The site on the target, a DNA modification system-associated small protein from Bacillota, posed a problem of mixed chemistry. Its helices presented leucines, isoleucines and methionines alongside charged and amide side chains, so a binder had to cover oily surface without stranding polar groups. Every structure and every effect on binding here was computed, and none was measured.

Target: MTERKNLDELLSVLEKVRSEKYSDVPEELIRQIAYAQYDNQDDRQQARSKTMSLIAEYMNRLNNREG

Starting minibinder, 92 residues: SIKALKKLYKHIADIFAERIKKNKKARKIWKKKVKKAKKKFKKAKKKGASGGEIKKAELEHLDNIDYYESIKRQIPMMKNIRDEMLEWAAAA

Here is the predicted structure of the unmutated complex.
């Protein structure tokens, strides 16, 4: 099973799109969202909840003053 | 801010929408690759090629199927992400 390699390819293409047009969205956030959805394919509510948490954590970091 | 959050949701949705377009194009390409590999496998068997050649053609066909199915499965997953982000942008 080459699921991990297929996910890595998906992430590579997502990063190209992100970096070209949407550089305001961090690479790590897109990667984490993709992992959350991929790892939770069988549980849509958990995938949604994890994705929401990742975005909330990112927004909280933007409001914090840590360098 | 609410504006920054809405913008983030919309931009994430757009990233995945662009990837969906790329997967749809790849789906067409790999559907053809699956068909080509199937014909190559059938031809090798019909002409009585060596067992090694037949096995190589079979493995190539199976690999193409696996990748093609992966490309297809990714589309609904990414559509779910895109739609969730747009839903959240509207609700914010």
């Amino acid at each position: 099973m080459t699921e991990r390699k297929n996910l890595d390819e998906l992430l590579s293409v997502l990063e190209k799109v992100r970096s070209e047009k949407y550089s305001d969205v961090p690479e790590e956030l897109i990667r984490q969202i993709a992992y959350a959805q991929y790892d939770n394919q069988d549980d849509r509510q958990q995938a949604r909840s994890k994705t929401m948490s990742l975005i909330a954590e990112y927004m909280n970091r933007l409001n914090n003053r840590e360098g | 801010s609410i504006k920054a959050l809405k913008k983030l949701y919309k931009h994430i949705a757009d990233i995945f929408a662009e990837r969906i377009k790329k997967n749809k194009k790849a789906r067409k390409i790999w559907k053809k690759k699956v068909k080509k590999a199937k014909k190559k496998f059938k031809k090798a068997k019909k002409k009585g090629a060596s067992g090694g050649e037949i096995k190589k053609a079979e493995l190539e066909h199976l690999d193409n199927i696996d990748y093609y199915e992966s490309i297809k499965r990714q589309i609904p997953m990414m559509k779910n992400i895109r739609d969730e982000m747009l839903e959240w942008a509207a609700a914010a």

Trial 1 changed D to E at position 14 and F to H at position 16 in the binder's first helix, and E to S at position 87 in its second. On the target, D14 had touched Y22, F16 had covered L14, I30 and I33, and E87 had paired with R48. With these changes, the binder's predicted rank fell far below the start. No reliable pose emerged; burying a polar histidine was one possible cause.

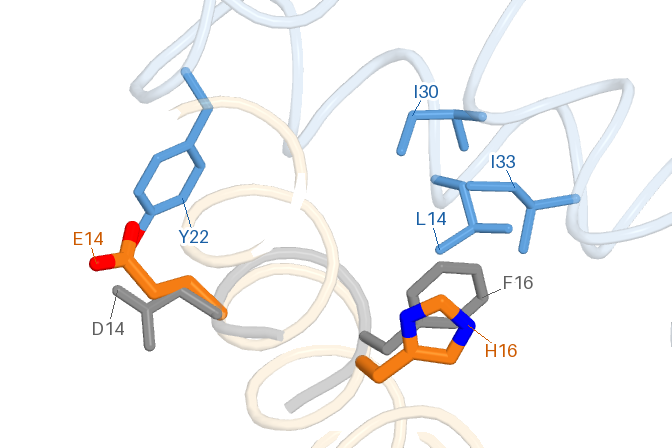
F to H at position 16 and D to E at position 14 (old gray, new orange), overlaid on the earlier pose, with target L14, Y22, I30 and I33 in blue. Dashes in these pictures mark polar contacts in a single prediction; the text goes by what most predictions agree on, which may be fewer bonds.

Trial 2 changed L to M at position 8 and M to S at position 77. L8 had nestled among target V25, L29, Y58 and M59, and M77 against target Q37 and Y38. The pair made for a far worse predicted binder. It could not be placed reliably, perhaps because both nonpolar patches were disturbed.

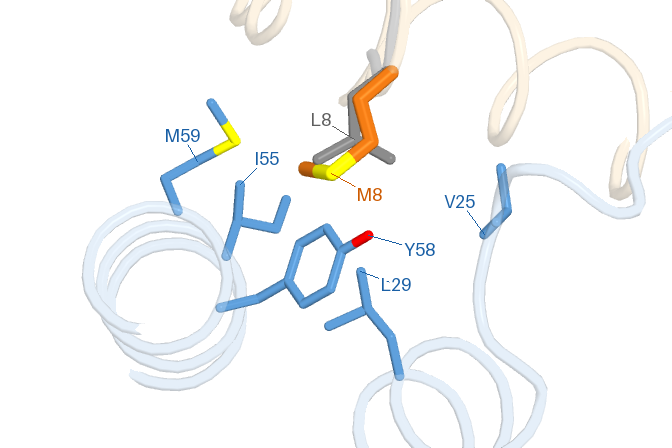
L to M at position 8, overlaid on the earlier pose, with target V25, L29, Y58 and M59.

Trial 3 changed L to I at position 8 and F to L at position 16, both facing nonpolar target surface, and E to R at position 84, previously paired with target R44. The computed outcome was a large loss. No dependable pose formed, and repulsion between arginines was a plausible contributor.

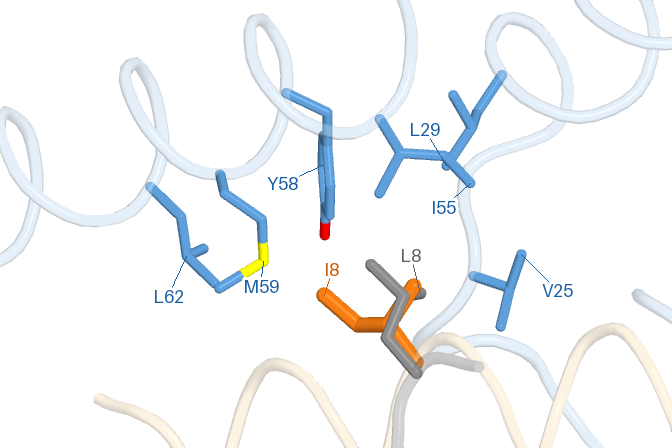
L to I at position 8, with target V25, L29, Y58 and M59.

Trial 4 changed E to D at position 18 and E to P at position 87, the salt-bridge partners of target K21 and R48. The binder's predicted rank dropped far below the start. Both bridges vanished, and binder W88 left target R48 and T51. Aspartate probably fell short, and proline may have distorted the helix.

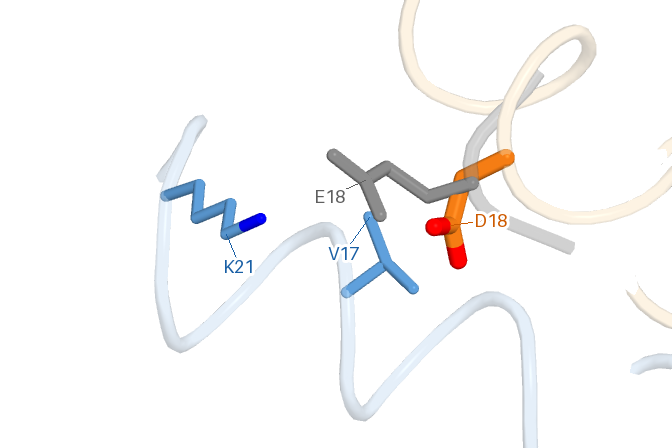
E to D at position 18, with target V17 and K21.

Trial 5 changed H to S at position 11 and P to V at position 76. H11 had touched target Y22 and hydrogen-bonded to target D24; P76 had no lasting contact. This made for a better predicted binder, and both changes were kept. S11 still met Y22, while binder K7 paired with target D24 and binder E84 hydrogen-bonded to target Q37. Removing proline may have steadied the second helix, though neither change was tested alone.

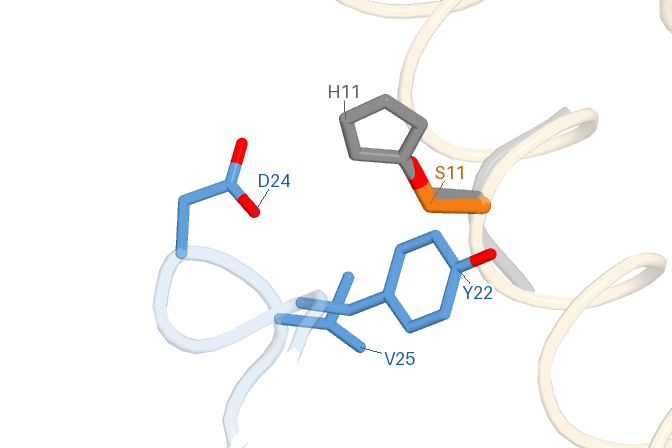
H to S at position 11, with target Y22, D24 and V25.

Trial 6 changed I to V at position 12, which had rested on target I30 and I33. Against the best design so far, the computed outcome was a wash, and isoleucine stayed. Valine reached only I30, suggesting that a small nonpolar trim was tolerable.

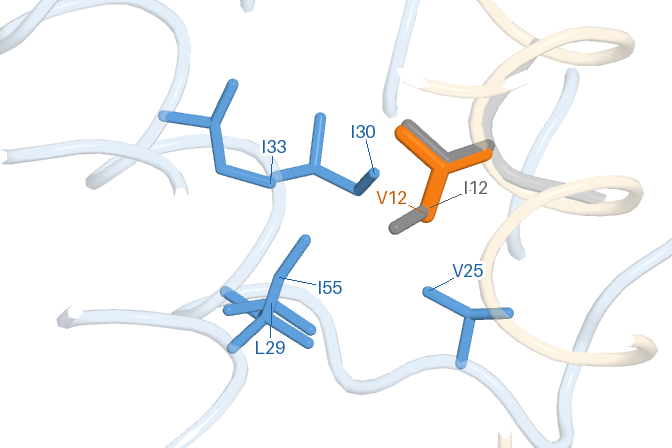
I to V at position 12, with target I30 and I33.

Trial 7 changed Y to V at position 9, which had leaned on target I55. With valine, the binder was predicted to rank far below the best design so far. The I55 contact survived, but binder W88 lost target R48 and T51. Tyrosine's bulk may have supported the neighboring packing.

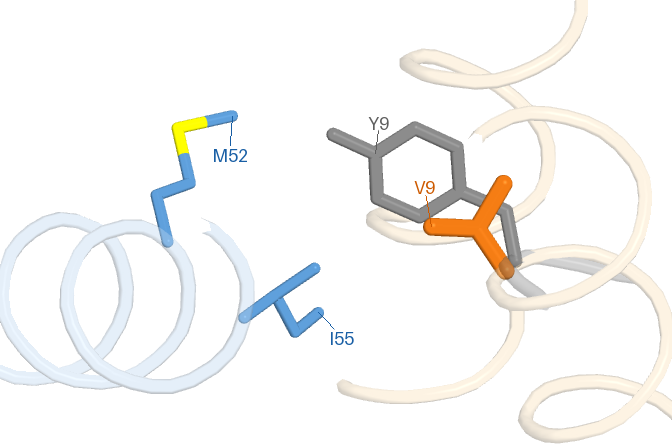
Y to V at position 9, with target M52 and I55.

Trial 8 changed I to A at position 12, against target I30 and I33, and D to P at position 14, against target Y22. These made for a far worse modelled binder. The pose shifted, A12 only grazed target L14, and P14 held nothing. A cavity, a proline-strained helix or both could have been responsible.

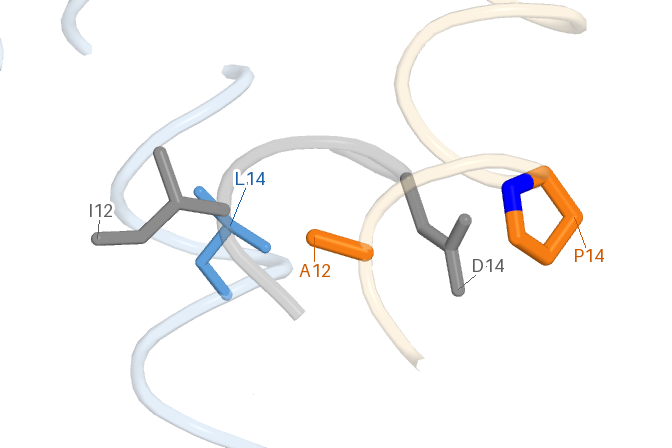
I to A at position 12 and D to P at position 14, with target L14 and the old binder overlaid on the new pose.

Trial 9 changed Y to M at position 67, then touching target N6, and E to W at position 87, the partner of target R48. The predicted outcome was a loss. Neither new residue engaged the target, and binder W88 slipped off target R48 and T51. As in trial 4, losing E87 may have unsettled that corner.

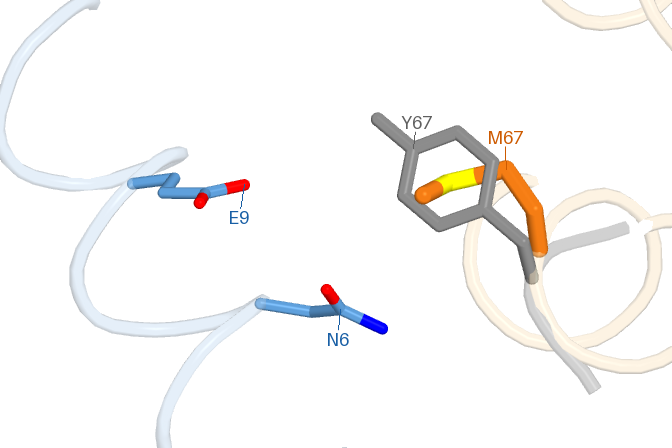
Y to M at position 67, with target N6 and E9.

Trial 10 changed I to Q at position 81, which had lain against target I33 and Q37. The binder's computed rank fell far below the best design so far. Glutamine kept both contacts and hydrogen-bonded to Q37, while binder E84 lost its own bond there. Burying an amide probably cost more than the new bond repaid.

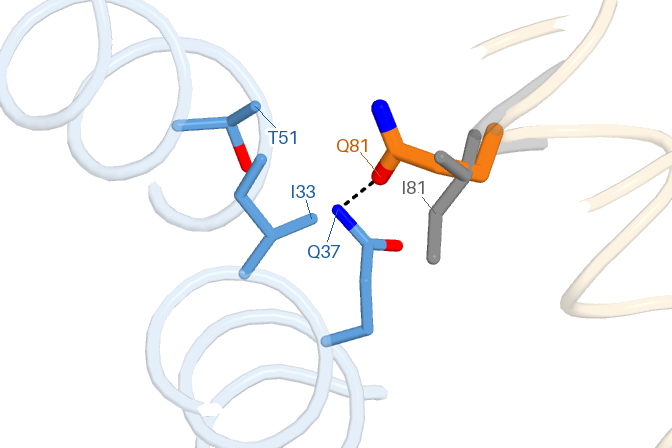
I to Q at position 81, with target I33, Q37 and T51.

Trial 11 changed L to K at position 8, in the pocket around target L29, and R to Q at position 73, the partner of target E3. This made for a far worse predicted binder. K8 kept target M59 and took target D24 from binder K7, while Q73 lost E3. The new salt bridge apparently could not offset a vacated pocket and broken ion pairs.

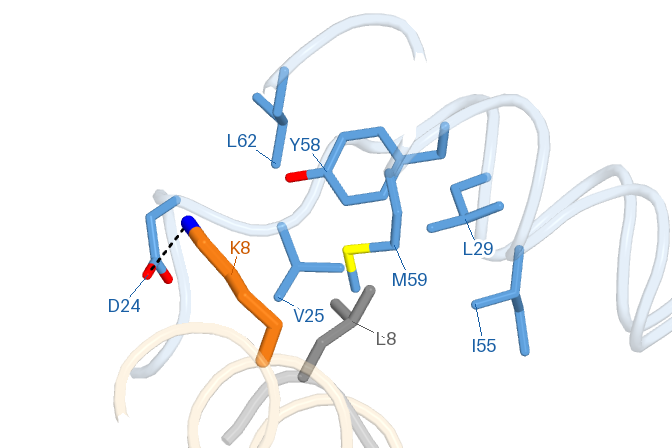
L to K at position 8, with target D24, V25, L29, Y58 and M59.

Trial 12 changed F to L at position 16, on target L14 and I30, and S to I at position 70, hydrogen-bonded to target N6. The modelled outcome was a large loss. L16 reached only L14, and I70 touched N6 without bonding. Either thinner packing or the missing hydroxyl could have mattered.

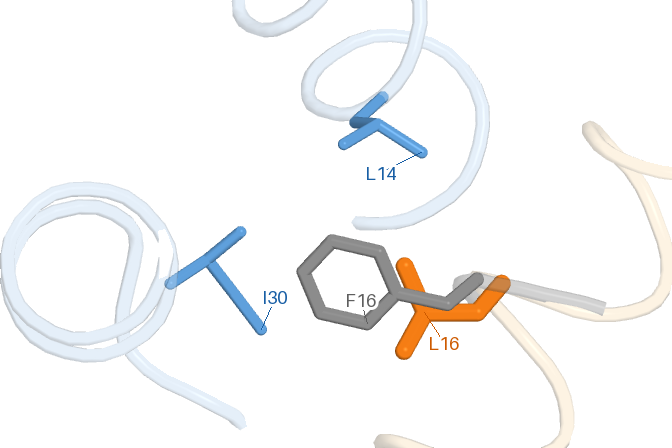
F to L at position 16, with target L14 and I30.

Trial 13 changed I to T at position 15, enclosed by target V17, R18, Y22, V25 and I30. With threonine, the predicted rank was far below the best design so far. No trustworthy pose remained, suggesting that this pocket needed a larger, fully nonpolar side chain.

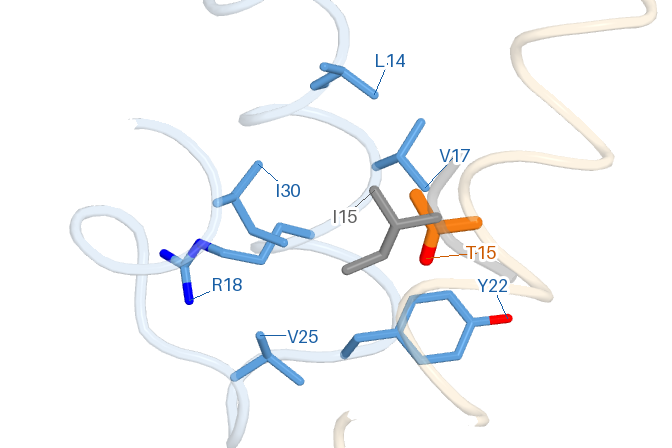
I to T at position 15, overlaid on the earlier pose, with target V17, R18, Y22, V25 and I30.

Trial 14 changed F to H at position 16, on target L14 and I30, and M to W at position 77, on target Q37 and Y38. These made for a worse predicted binder. H16 lost I30, and W77 traded Q37 for target L7. Histidine likely suited the oily patch poorly, though tryptophan's share was unknown.

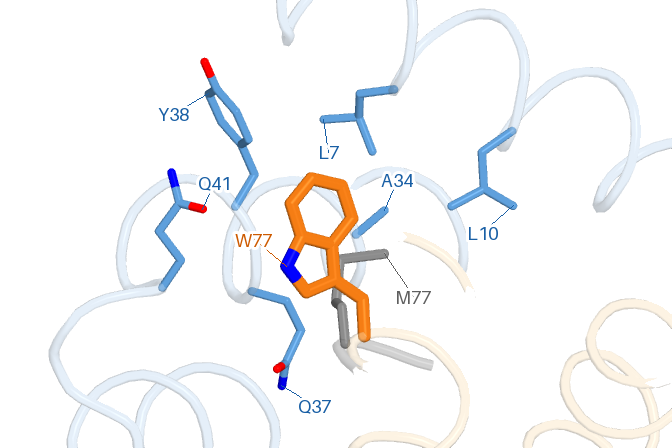
M to W at position 77, with target L7, Q37 and Y38.

Trial 15 changed Y to K at position 67, which had touched target N6. The computed outcome was a gain, and lysine was carried forward. It made no lasting contact, so the contacts did not explain the result.

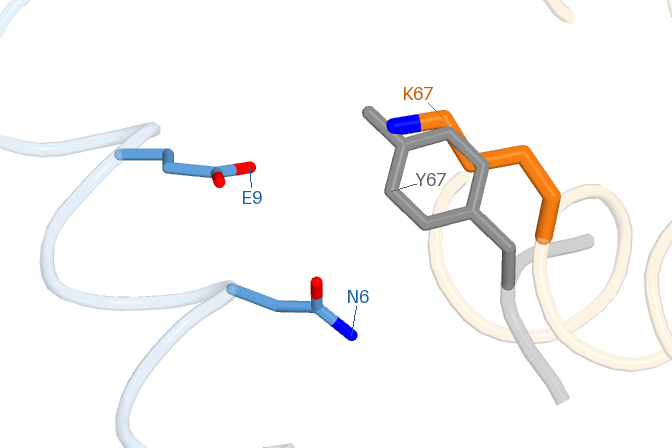
Y to K at position 67, with target N6 and E9.

Trial 16 changed R to Q at position 19, N to H at position 23 and K to R at position 67. Only R19 had engaged the target, along L10, V13 and L14. The binder was predicted to rank above the best design so far, and all three changes were kept. Q19 retained V13 and L14, H23 brushed L10 and V13, and R67 grazed target M1. Removing a charge from beside nonpolar surface may have helped.

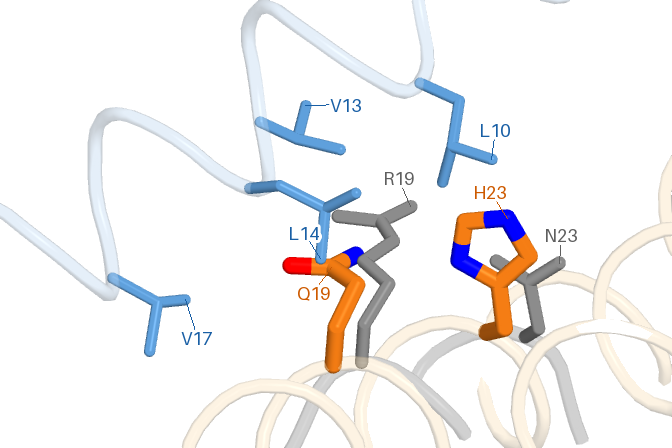
R to Q at position 19 and N to H at position 23, with target L10, V13 and L14.

Trial 17 changed I to S at position 12, I to Y at position 81 and W to Q at position 88. Both isoleucines had met target I33, and W88 had spanned target R48, T51, M52 and I55. This made for a worse modelled binder. S12 kept only faint contact, Y81 met target A34 and Q37, and Q88 held just M52. Lost nonpolar coverage was the likely cost.

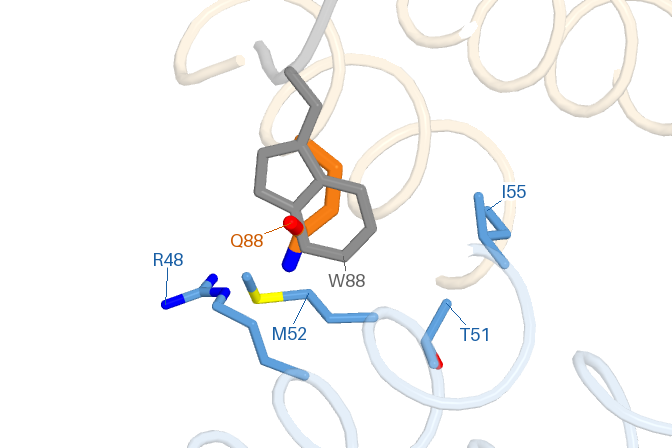
W to Q at position 88, with target R48, T51, M52 and I55.

Trial 18 changed A to K at position 4, which had grazed target M59, and Q to N at position 74, which had touched target L10 and hydrogen-bonded to target N6's backbone. The predicted outcome was a wash, and neither change was kept. K4 skimmed target M59 and E66, while N74 kept L10 but lost the bond, which perhaps contributed little.

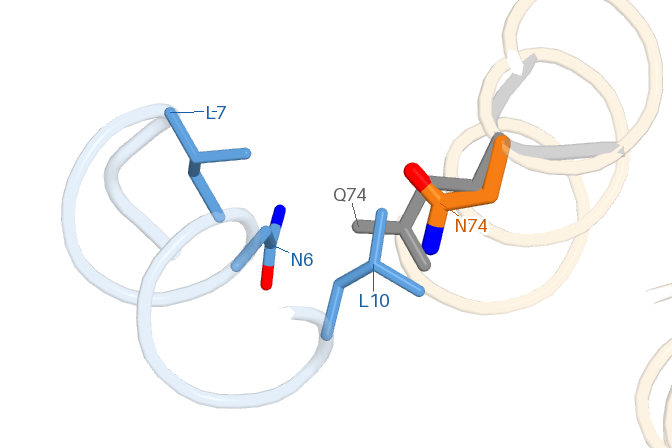
Q to N at position 74, with target N6, L7 and L10.

The best design overall came from trial 16 and carried S11, Q19, H23, R67 and V76. It was predicted to bind far better than the start, with a confidently modelled interface.

Final design: SIKALKKLYKSIADIFAEQIKKHKKARKIWKKKVKKAKKKFKKAKKKGASGGEIKKAELEHLDNIDRYESIKRQIVMMKNIRDEMLEWAAAA

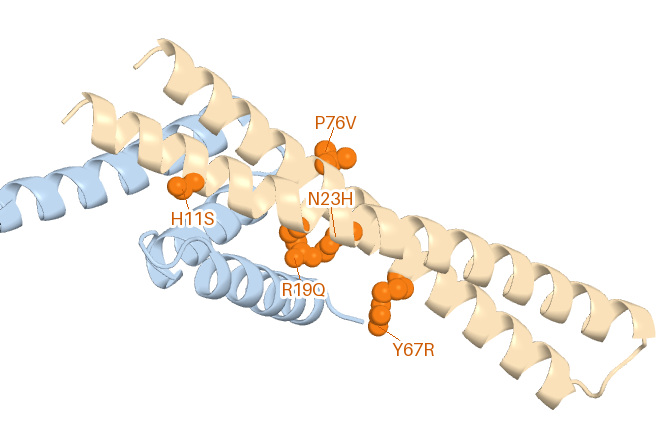
The final complex, with the target pale blue, the binder pale orange and side chains differing from the start as orange spheres.

The predictions favored an intact nonpolar core on the binder. Single changes argued most clearly for isoleucine at position 15 in the pocket by target Y22, isoleucine at 81 against target I33, and bulky tyrosine at 9 by target I55; position 12 accepted isoleucine or valine. Combined changes suggested keeping binder L8, F16, M77 and W88 as well. Around that core, the favored designs paired binder E18, R73, E84 and E87 with target K21, E3, R44 and R48, respectively. Predicted gains came at the margins, from a positive residue at 67 and from grouped changes that included neutral Q19 and the removal of P76. The predictions disfavored designs that put polar or much smaller side chains in the core, broke the surrounding salt bridges, or introduced proline into a helix.